Scientist: The target is a Transcription regulator AsnC/Lrp ligand binding domain-containing protein from unclassified Nitrososphaerota, possibly just one domain of it.

Target sequence: MPTAFVLIKCEEGEEPRIMRKLAGTDWVREVKPTVGHYDLLTKVASPSVEQLNEVIEEIHGHDKVRSTQVLLKMNEITEAA

Starting antibody Fv, numbered sequentially along each chain: VH: EVQLVESGGGLVQPGGSLRLSCAASGFTDSPYLSHWVRQAPGKGLEWLGEILPQYGTTDYADSVKGRFTISADTSKNTAYLQMNSLRAEDTAVYYCARLVFGSGGSSRFYWGQGTLVTVSS VL: DIQMTQSPSSLSASVGDRVTITCRASQDISKYLAWYQQKPGKAPKLLIYSASHLASGVPSRFSGSGSGTDFTLTISSLQPEDFATYYCQQVWDDPLTFGQGTKVEIK

Modelled complex:
């Protein structure tokens, strides 16, 4: 199953609201606070690479999300099958 | 088995202060938001505020902003509600709750049994 | 603030009836809605989360539907233990507001 880990930088003070919205976003499997430059880490896993890319774009487009960084993407194995 | 237990309620005079505790047990290591909700006798539910314990980020309902403070001690798995400048209209049962961000895309709200705060002269 | 309006405020029903309670949000809240049951002297009990997901241990006669602004809680065949007050709550944005409640009484 195509999987990605996405780091998220939020506007200050907006982390609880963004966590709630991410948890309700399709294919988002986990949302948790992190330490360092980024505020949240999310795991995304979808039936297809196309859906994976769509949900990554949706996360990036959430209001009060300042930036995202895709940490890891595991989709090449699914395409070979 | 998950459990939230509120404590610290009681009788207090107007203008007084009281601190409520919410002890949690049986929860997994999943991320969560702690919340406080109250219910005046014979009335509906009113959300008071929340905390993201890892950052200490809080938000409050306008009715209590400036008078109430939410905090958490993650080492004790306990959340607190500090109530200052209490008024008669703050008389209510106070509940703590957790919104848990579980693996597999589910989120759940868990509630304690409540603690009664009575503000009366 | 997102206002949550429940309908009806109260209703009378008999055991075996189908009961429908609605909840309307003042703005789009997607599926970020919970339903609670509360009996006198007890804490609220979660019935439905994410608009349609049945909480653990909740009988299958309870169901939730809706998305956006209009949501429905349905009890397919009312039982004696279902006489209670029901609340919706939006969990989209702070403050996480509740509906005013719907009291379900025995006819």
């Amino acid at each position: 199953m195509p999987t990605a880990f996405v780091l998220i930088k939020c506007e200050e003070g907006e982390e609880p609201r963004i966590m709630r919205k991410l948890a309700g976003t399709d294919w988002v499997r986990e949302v948790k606070p992190t330490v360092g430059h980024y505020d949240l880490l999310t795991k995304v896993a979808s039936p297809s690479v196309e859906q994976l890319n769509e949900v990554i774009e949706e996360i990036h487009g959430h209001d009060k999300v300042r930036s995202t960084q895709v940490l890891l993407k595991m989709n090449e194995i699914t395409e070979a099958a | 088995e998950v459990q939230l237990v509120e404590s610290g309620g009681g009788l207090v005079q107007p203008g007084g202060s009281l601190r409520l505790s919410c002890a949690a047990s049986g929860f997994t290591d999943s991320p969560y938001l702690s919340h406080w909700v109250r219910q005046a006798p014979g009335k509906g539910l009113e959300w008071l505020g929340e905390i993201l314990p890892q950052y200490g980020t809080t938000d409050y309902a306008d009715s209590v902003k400036g008078r109430f403070t939410i905090s958490a001690d993650t080492s004790k798995n306990t959340a607190y509600l500090q109530m200052n400048s209490l008024r008669a209209e703050d008389t209510a049962v106070y509940y703590c709750a957790r919104l848990v961000f579980g693996s597999g895309g589910s989120s759940r709200f868990y509630w304690g049994q409540g603690t009664l705060v009575t503000v009366s002269s | 603030d997102i206002q949550m309006t429940q309908s009806p405020s109260s209703l009378s029903a008999s055991v075996g009836d189908r009961v429908t309670i609605t909840c309307r949000a003042s703005q789009d809240i997607s599926k970020y809605l919970a339903w609670y049951q509360q009996k006198p002297g007890k804490a609220p009990k979660l019935l439905i989360y994410s608009a349609s997901h049945l909480a653990s241990g909740v009988p299958s006669r309870f169901s939730g539907s809706g998305s956006g602004t209009d949501f429905t809680l349905t009890i397919s065949s009312l039982q004696p233990e279902d006489f209670a007050t029901y609340y919706c709550q939006q969990v989209w944005d702070d403050p996480l507001t509740f509906g005013q409640g719907t009291k379900v009484e025995i006819k």

Colleague: Every structure and every effect on binding we discuss is predicted by computation, not measured.

Scientist: With H: and L: marking the antibody's heavy and light chains, and no prefix for the target, the first trial is L:D93V in CDR-L3. What happens?

Colleague: The ranking is essentially unchanged, so the starting design stays the incumbent. L:Asp93 lies against the target's Arg17 and forms a salt bridge with it, whereas the uncharged valine only grazes Arg17 and Arg20. That bridge seems dispensable, perhaps because water competes well for exposed charges.

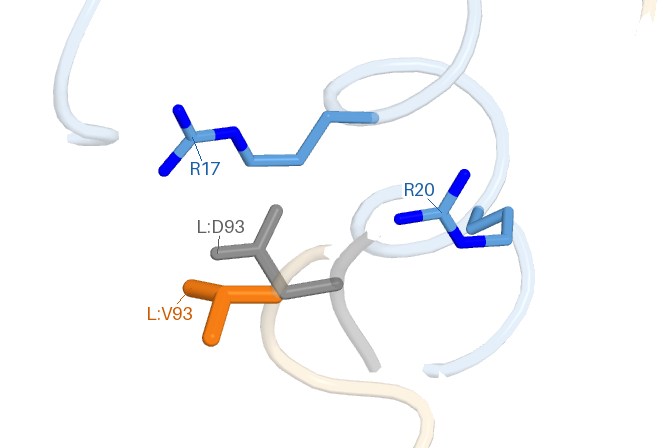
Close-up of L:D93V with target Arg17 and Arg20, showing the old side chain in gray, the new one in orange and target residues in blue. Here and below, any dashes link polar atoms that lie close in one sampled model; only those that persist from model to model count as bonds in the text.

Scientist: What about H:G105D, in CDR-H3?

Colleague: The calculation has no real preference, and the glycine stays. H:Gly105 makes a backbone-to-backbone hydrogen bond with Arg29, on a target strand, while the aspartate has no lasting contact with the target. Its neighbor H:Gly104 also bonds to Arg29, which may make the loss tolerable.

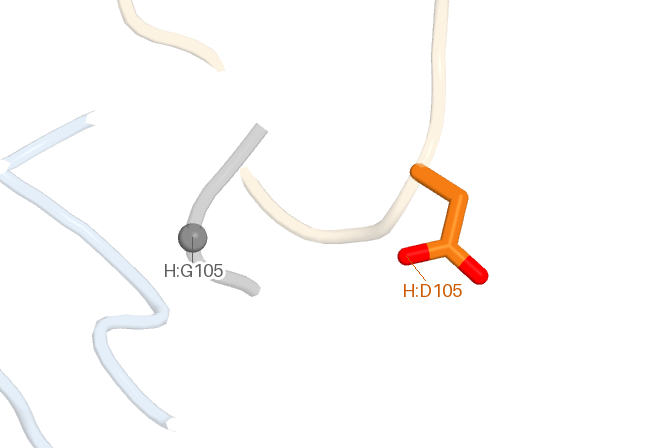
Close-up of H:G105D, with the old binder laid onto the new pose and no target residue near enough to draw.

Scientist: How does H:Q54E in CDR-H2 fare?

Colleague: It ranks better and becomes the incumbent. Glutamine and glutamate both rest against the target's Pro33, so the contacts do not explain the gain. The substitution keeps the shape and adds a negative charge, which might suit a surface carrying Lys32 and several arginines, but no new salt bridge appears.

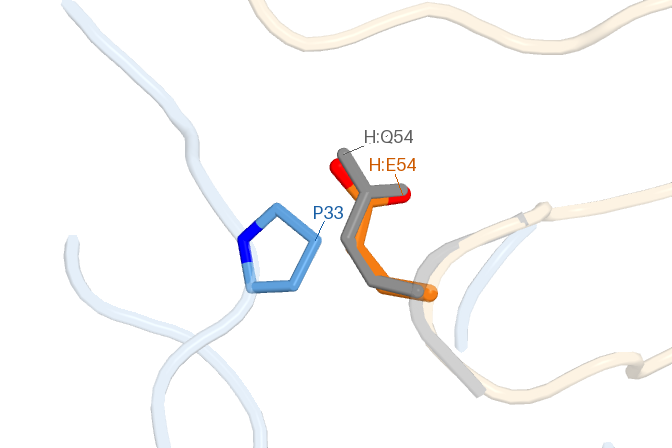
Close-up of H:Q54E with target Pro33.

Scientist: And H:E50F, in the same loop?

Colleague: Predicted affinity is far lower, so the glutamate is retained. H:Glu50 forms a salt bridge with Arg20, on the target's helix. Phenylalanine gives that up for a nonpolar contact with Pro16. The likely cost is that the arginine loses a countercharge within the interface, which a hydrophobic ring cannot supply.

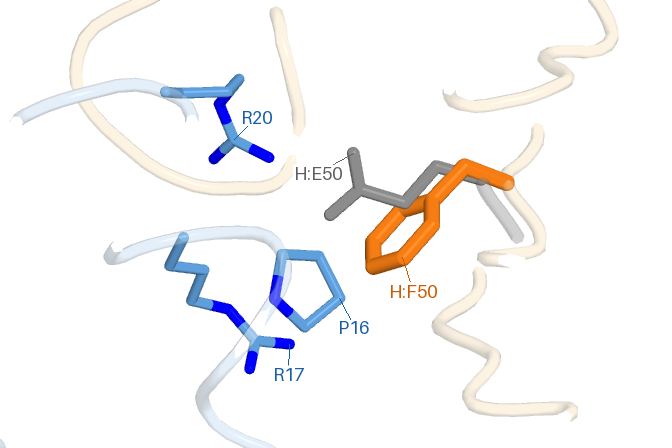
Close-up of H:E50F with target Pro16, Arg17 and Arg20.

Scientist: What does H:T57W do, further along CDR-H2?

Colleague: The modelled interface deteriorates, and the incumbent stands. The small H:Thr57 fits against Gly13 and Pro16, while tryptophan keeps only Pro16. Elsewhere, H:Pro31 and H:Glu54 both lose Pro33, and H:Tyr55 loses Glu15. I infer that the large ring disturbs how the surrounding loops sit on the target.

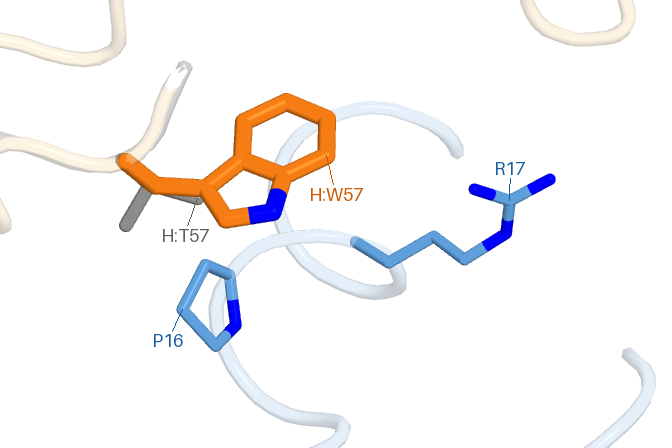
Close-up of H:T57W with target Pro16 and Arg17, the old binder laid onto the new pose.

Scientist: Next is H:F101W, in CDR-H3.

Colleague: That gives a poorer predicted binder and is not kept. H:Phe101 nestles against Met19, Arg20 and Ala23 on the helix. Tryptophan holds on to Met19 and Ala23, but leaves Arg20 and reaches Glu30 and Val31 on the strand. H:Leu52 picks up Glu15, and L:Ser50 gains packing and a hydrogen bond at Gly24, while L:Tyr32 loses its hydrogen bond to the Lys21 backbone. Despite the wider reach, the smaller ring seems to fit this helix better.

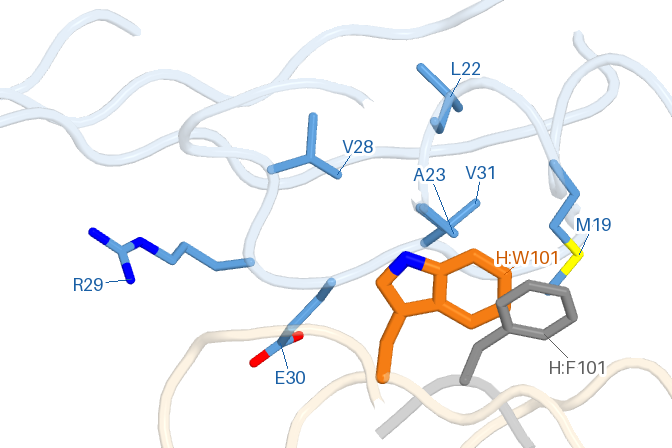
Close-up of H:F101W with target residues including Met19, Ala23, Glu30 and Val31.

Scientist: What comes of H:L33Y, in CDR-H1?

Colleague: The calculation strongly disfavors it, so the incumbent is unchanged. H:Leu33 sits against Pro16 and Arg20. Tyrosine touches both, adds Met19, and hydrogen bonds to the backbone of Pro16 and Arg20. A few contacts also appear elsewhere, such as H:Phe101 with Val31. However, H:Pro31 comes away from Lys32 and Pro33, and H:Leu52 from Met19. The tyrosine may be too large for this spot, making its own contacts at its neighbors' expense.

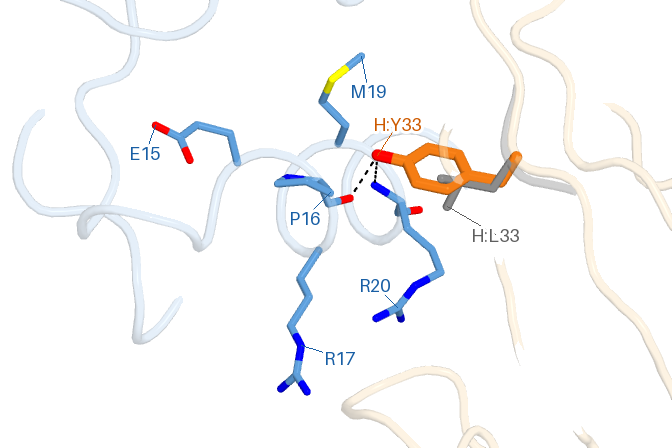
Close-up of H:L33Y with target Glu15, Pro16, Arg17, Met19 and Arg20, the old binder laid onto the new pose.

Scientist: And H:L33I, at the same position?

Colleague: The modelled interface improves, and this substitution joins H:Q54E in the incumbent. Isoleucine keeps leucine's contact with Pro16 but drops the one with Arg20, and H:Leu52 gains Glu15. The two side chains are equal in size, with isoleucine branching closer to the backbone. That shape may leave more room for its neighbors, though the contacts alone do not settle the reason.

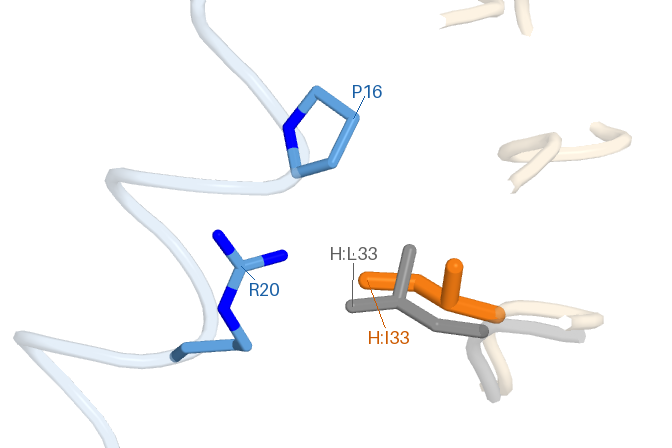
Close-up of H:L33I with target Pro16 and Arg20.

Scientist: How about H:L99E, at the base of CDR-H3?

Colleague: Predicted affinity is higher, and it is carried forward with the other two. Leucine merely lies alongside Arg20. Glutamate preserves that packing and adds a salt bridge, plausibly helping to compensate an arginine shielded from water.

The surroundings adjust as well. H:Glu50 gains a bridge to Arg17 as L:Asp93 loses its own, and H:Pro31 takes over Met19 from H:Leu52. A backbone hydrogen bond forms between H:Ser106 and Ala23, while the one between H:Gly105 and Arg29 disappears.

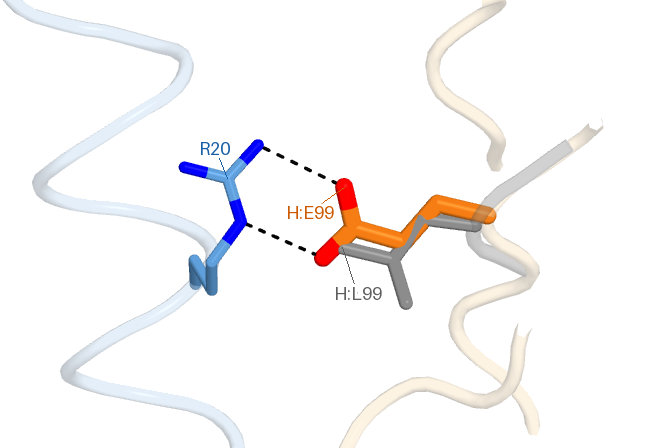
Close-up of H:L99E with target Arg20.

Scientist: On that background, what does H:E50V do?

Colleague: It ranks far worse and is discarded. H:Glu50 now bridges both Arg17 and Arg20, whereas valine just brushes Arg20. L:Asp93 regains its bridge to Arg17 and H:Ile33 reaches Met19, but these do not make up the loss. A large and a small hydrophobic residue have each been heavily penalized here, which suggests that the carboxylate is what matters, even with H:Glu99 present.

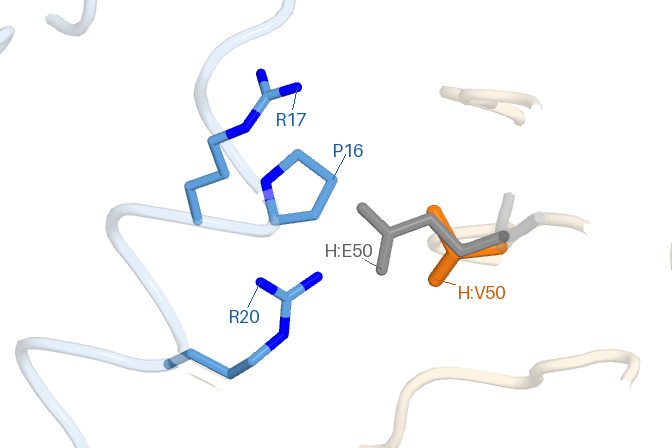
Close-up of H:E50V with target Pro16, Arg17 and Arg20.

Scientist: What is the result for H:T28G, in CDR-H1?

Colleague: Predicted affinity is about level, and the threonine remains. Neither residue engages the target in a sustained way, so removing the side chain would be expected to matter little. H:Pro31 does lose its contact with Met19, with no evident cost.

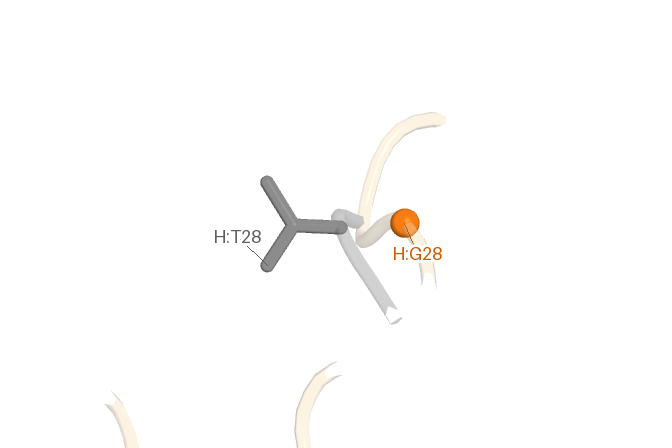
Close-up of H:T28G, with no target residue near enough to draw.

Scientist: And L:D94N, in CDR-L3?

Colleague: It ranks much the same as the incumbent, which stays. L:Asp94 leans on Arg17 and forms salt bridges with both Arg17 and Arg20, while the neutral asparagine only skims them. H:Glu50 also loses its bridge to Arg17, and L:Leu96 its contact with Arg20. In return, L:Asp93 pairs with Arg17, and hydrogen bonds appear from H:Gly105 to Arg29 and from L:Trp92 to Lys21. The nearby acids seem able to cover for this one, so salt bridges to the same arginines need not be equally valuable.

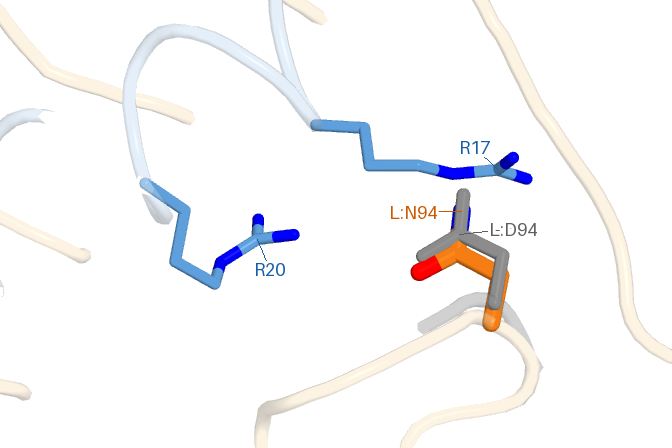
Close-up of L:D94N with target Arg17 and Arg20.

Scientist: Where does H:S107R in CDR-H3 leave us?

Colleague: With a much poorer predicted binder, so the serine is kept. H:Ser107 is only in glancing contact with Arg20 and Ala23. Arginine presses against Ala23 and Gly24, and the antibody settles differently on the target. H:Leu52 and H:Tyr55 gain Met19, but H:Pro31 loses Met19 and Pro33, and H:Ile33 loses Pro16. Bulk close to the helix could be responsible, as could a positive charge near Arg20, and this trial cannot separate the two.

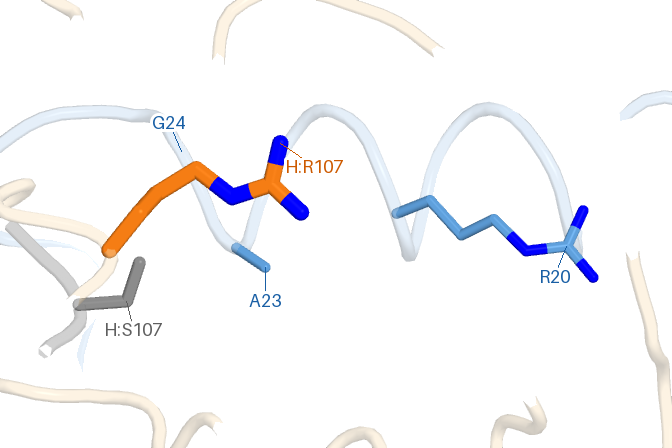
Close-up of H:S107R with target Arg20, Ala23 and Gly24, the old binder laid onto the new pose.

Scientist: What about H:I33L, which restores the starting residue?

Colleague: The calculation disfavors it, and isoleucine stays. Both side chains touch Pro16, but with leucine, H:Leu52 loses Glu15, and the Arg17 salt bridge passes from H:Glu50 to L:Asp93. Isoleucine is thus preferred with or without H:Glu99. Both times it comes with the contact between H:Leu52 and Glu15, which hints that it acts through its neighbors.

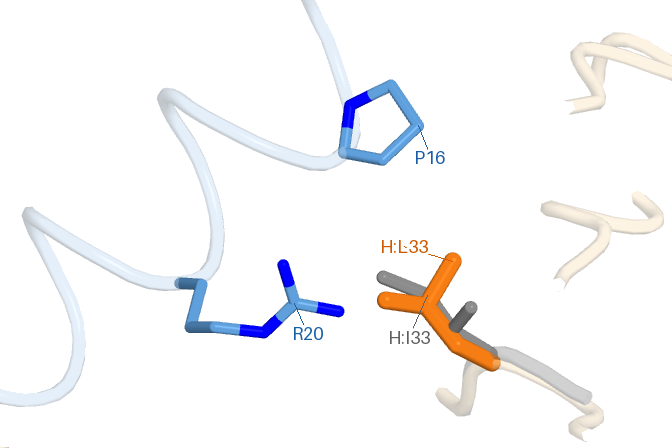
Close-up of H:I33L with target Pro16 and Arg20.

Scientist: And H:L52W, in CDR-H2?

Colleague: The modelled interface deteriorates sharply, so the incumbent holds. H:Leu52 fits against Glu15 and Pro16. Tryptophan keeps Pro16 and trades Glu15 for Met19 and Pro33, while H:Glu50 loses its bridge to Arg17. That bridge also vanished with L:D94N at no overall cost, so it is unlikely to be the whole explanation. The ring may be too bulky for the space between helix and strand.

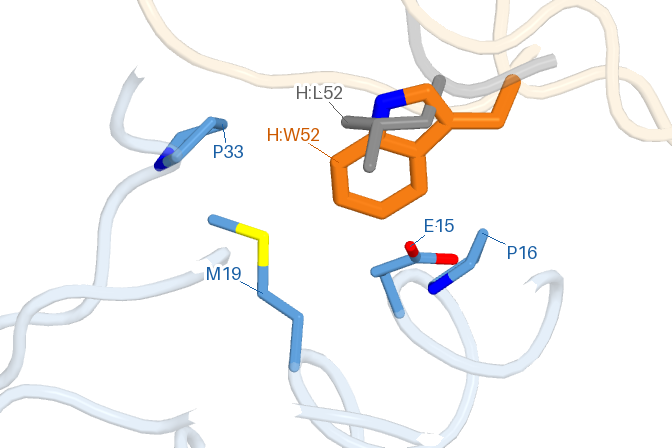
Close-up of H:L52W with target Glu15, Pro16, Met19 and Pro33.

Scientist: Which design is best overall?

Colleague: The one carrying H:L33I+H:Q54E+H:L99E. It ranks far better than the start, and its interface is predicted with confidence.

Final sequence: VH: EVQLVESGGGLVQPGGSLRLSCAASGFTDSPYISHWVRQAPGKGLEWLGEILPEYGTTDYADSVKGRFTISADTSKNTAYLQMNSLRAEDTAVYYCAREVFGSGGSSRFYWGQGTLVTVSS VL: DIQMTQSPSSLSASVGDRVTITCRASQDISKYLAWYQQKPGKAPKLLIYSASHLASGVPSRFSGSGSGTDFTLTISSLQPEDFATYYCQQVWDDPLTFGQGTKVEIK

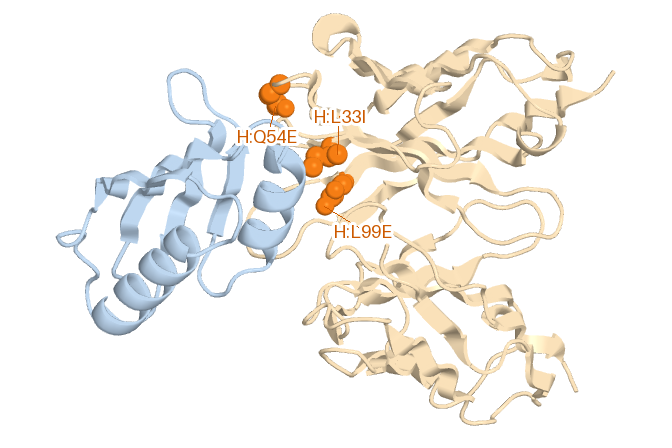
The whole final complex, with the target in pale blue, the binder in pale orange and the side chains that differ from the start as orange spheres.

Scientist: So what does this target want from a binder?

Colleague: Above all, the predictions favor acidic partners for Arg20: glutamate at H:50, which also reaches Arg17, and another at H:99. The aspartates at L:93 and L:94 are less critical, each having been replaced singly at no clear cost. Glutamate is also favored at H:54, beside Pro33, for reasons that remain uncertain.

Around those charges, the predictions favor side chains of measured size: isoleucine at H:33, leucine at H:52 and threonine at H:57 against Pro16, and phenylalanine at H:101 against Met19, Arg20 and Ala23. H:Tyr55 hydrogen bonds to the backbone of Thr34 and Asp39, and L:Tyr32 to that of Lys21, though neither tyrosine is tested by substitution.

The calculation disfavors hydrophobic replacements for H:Glu50, arginine in place of the small H:Ser107, and larger aromatic residues at H:33, H:52, H:57 and H:101, even when they touch more of the target.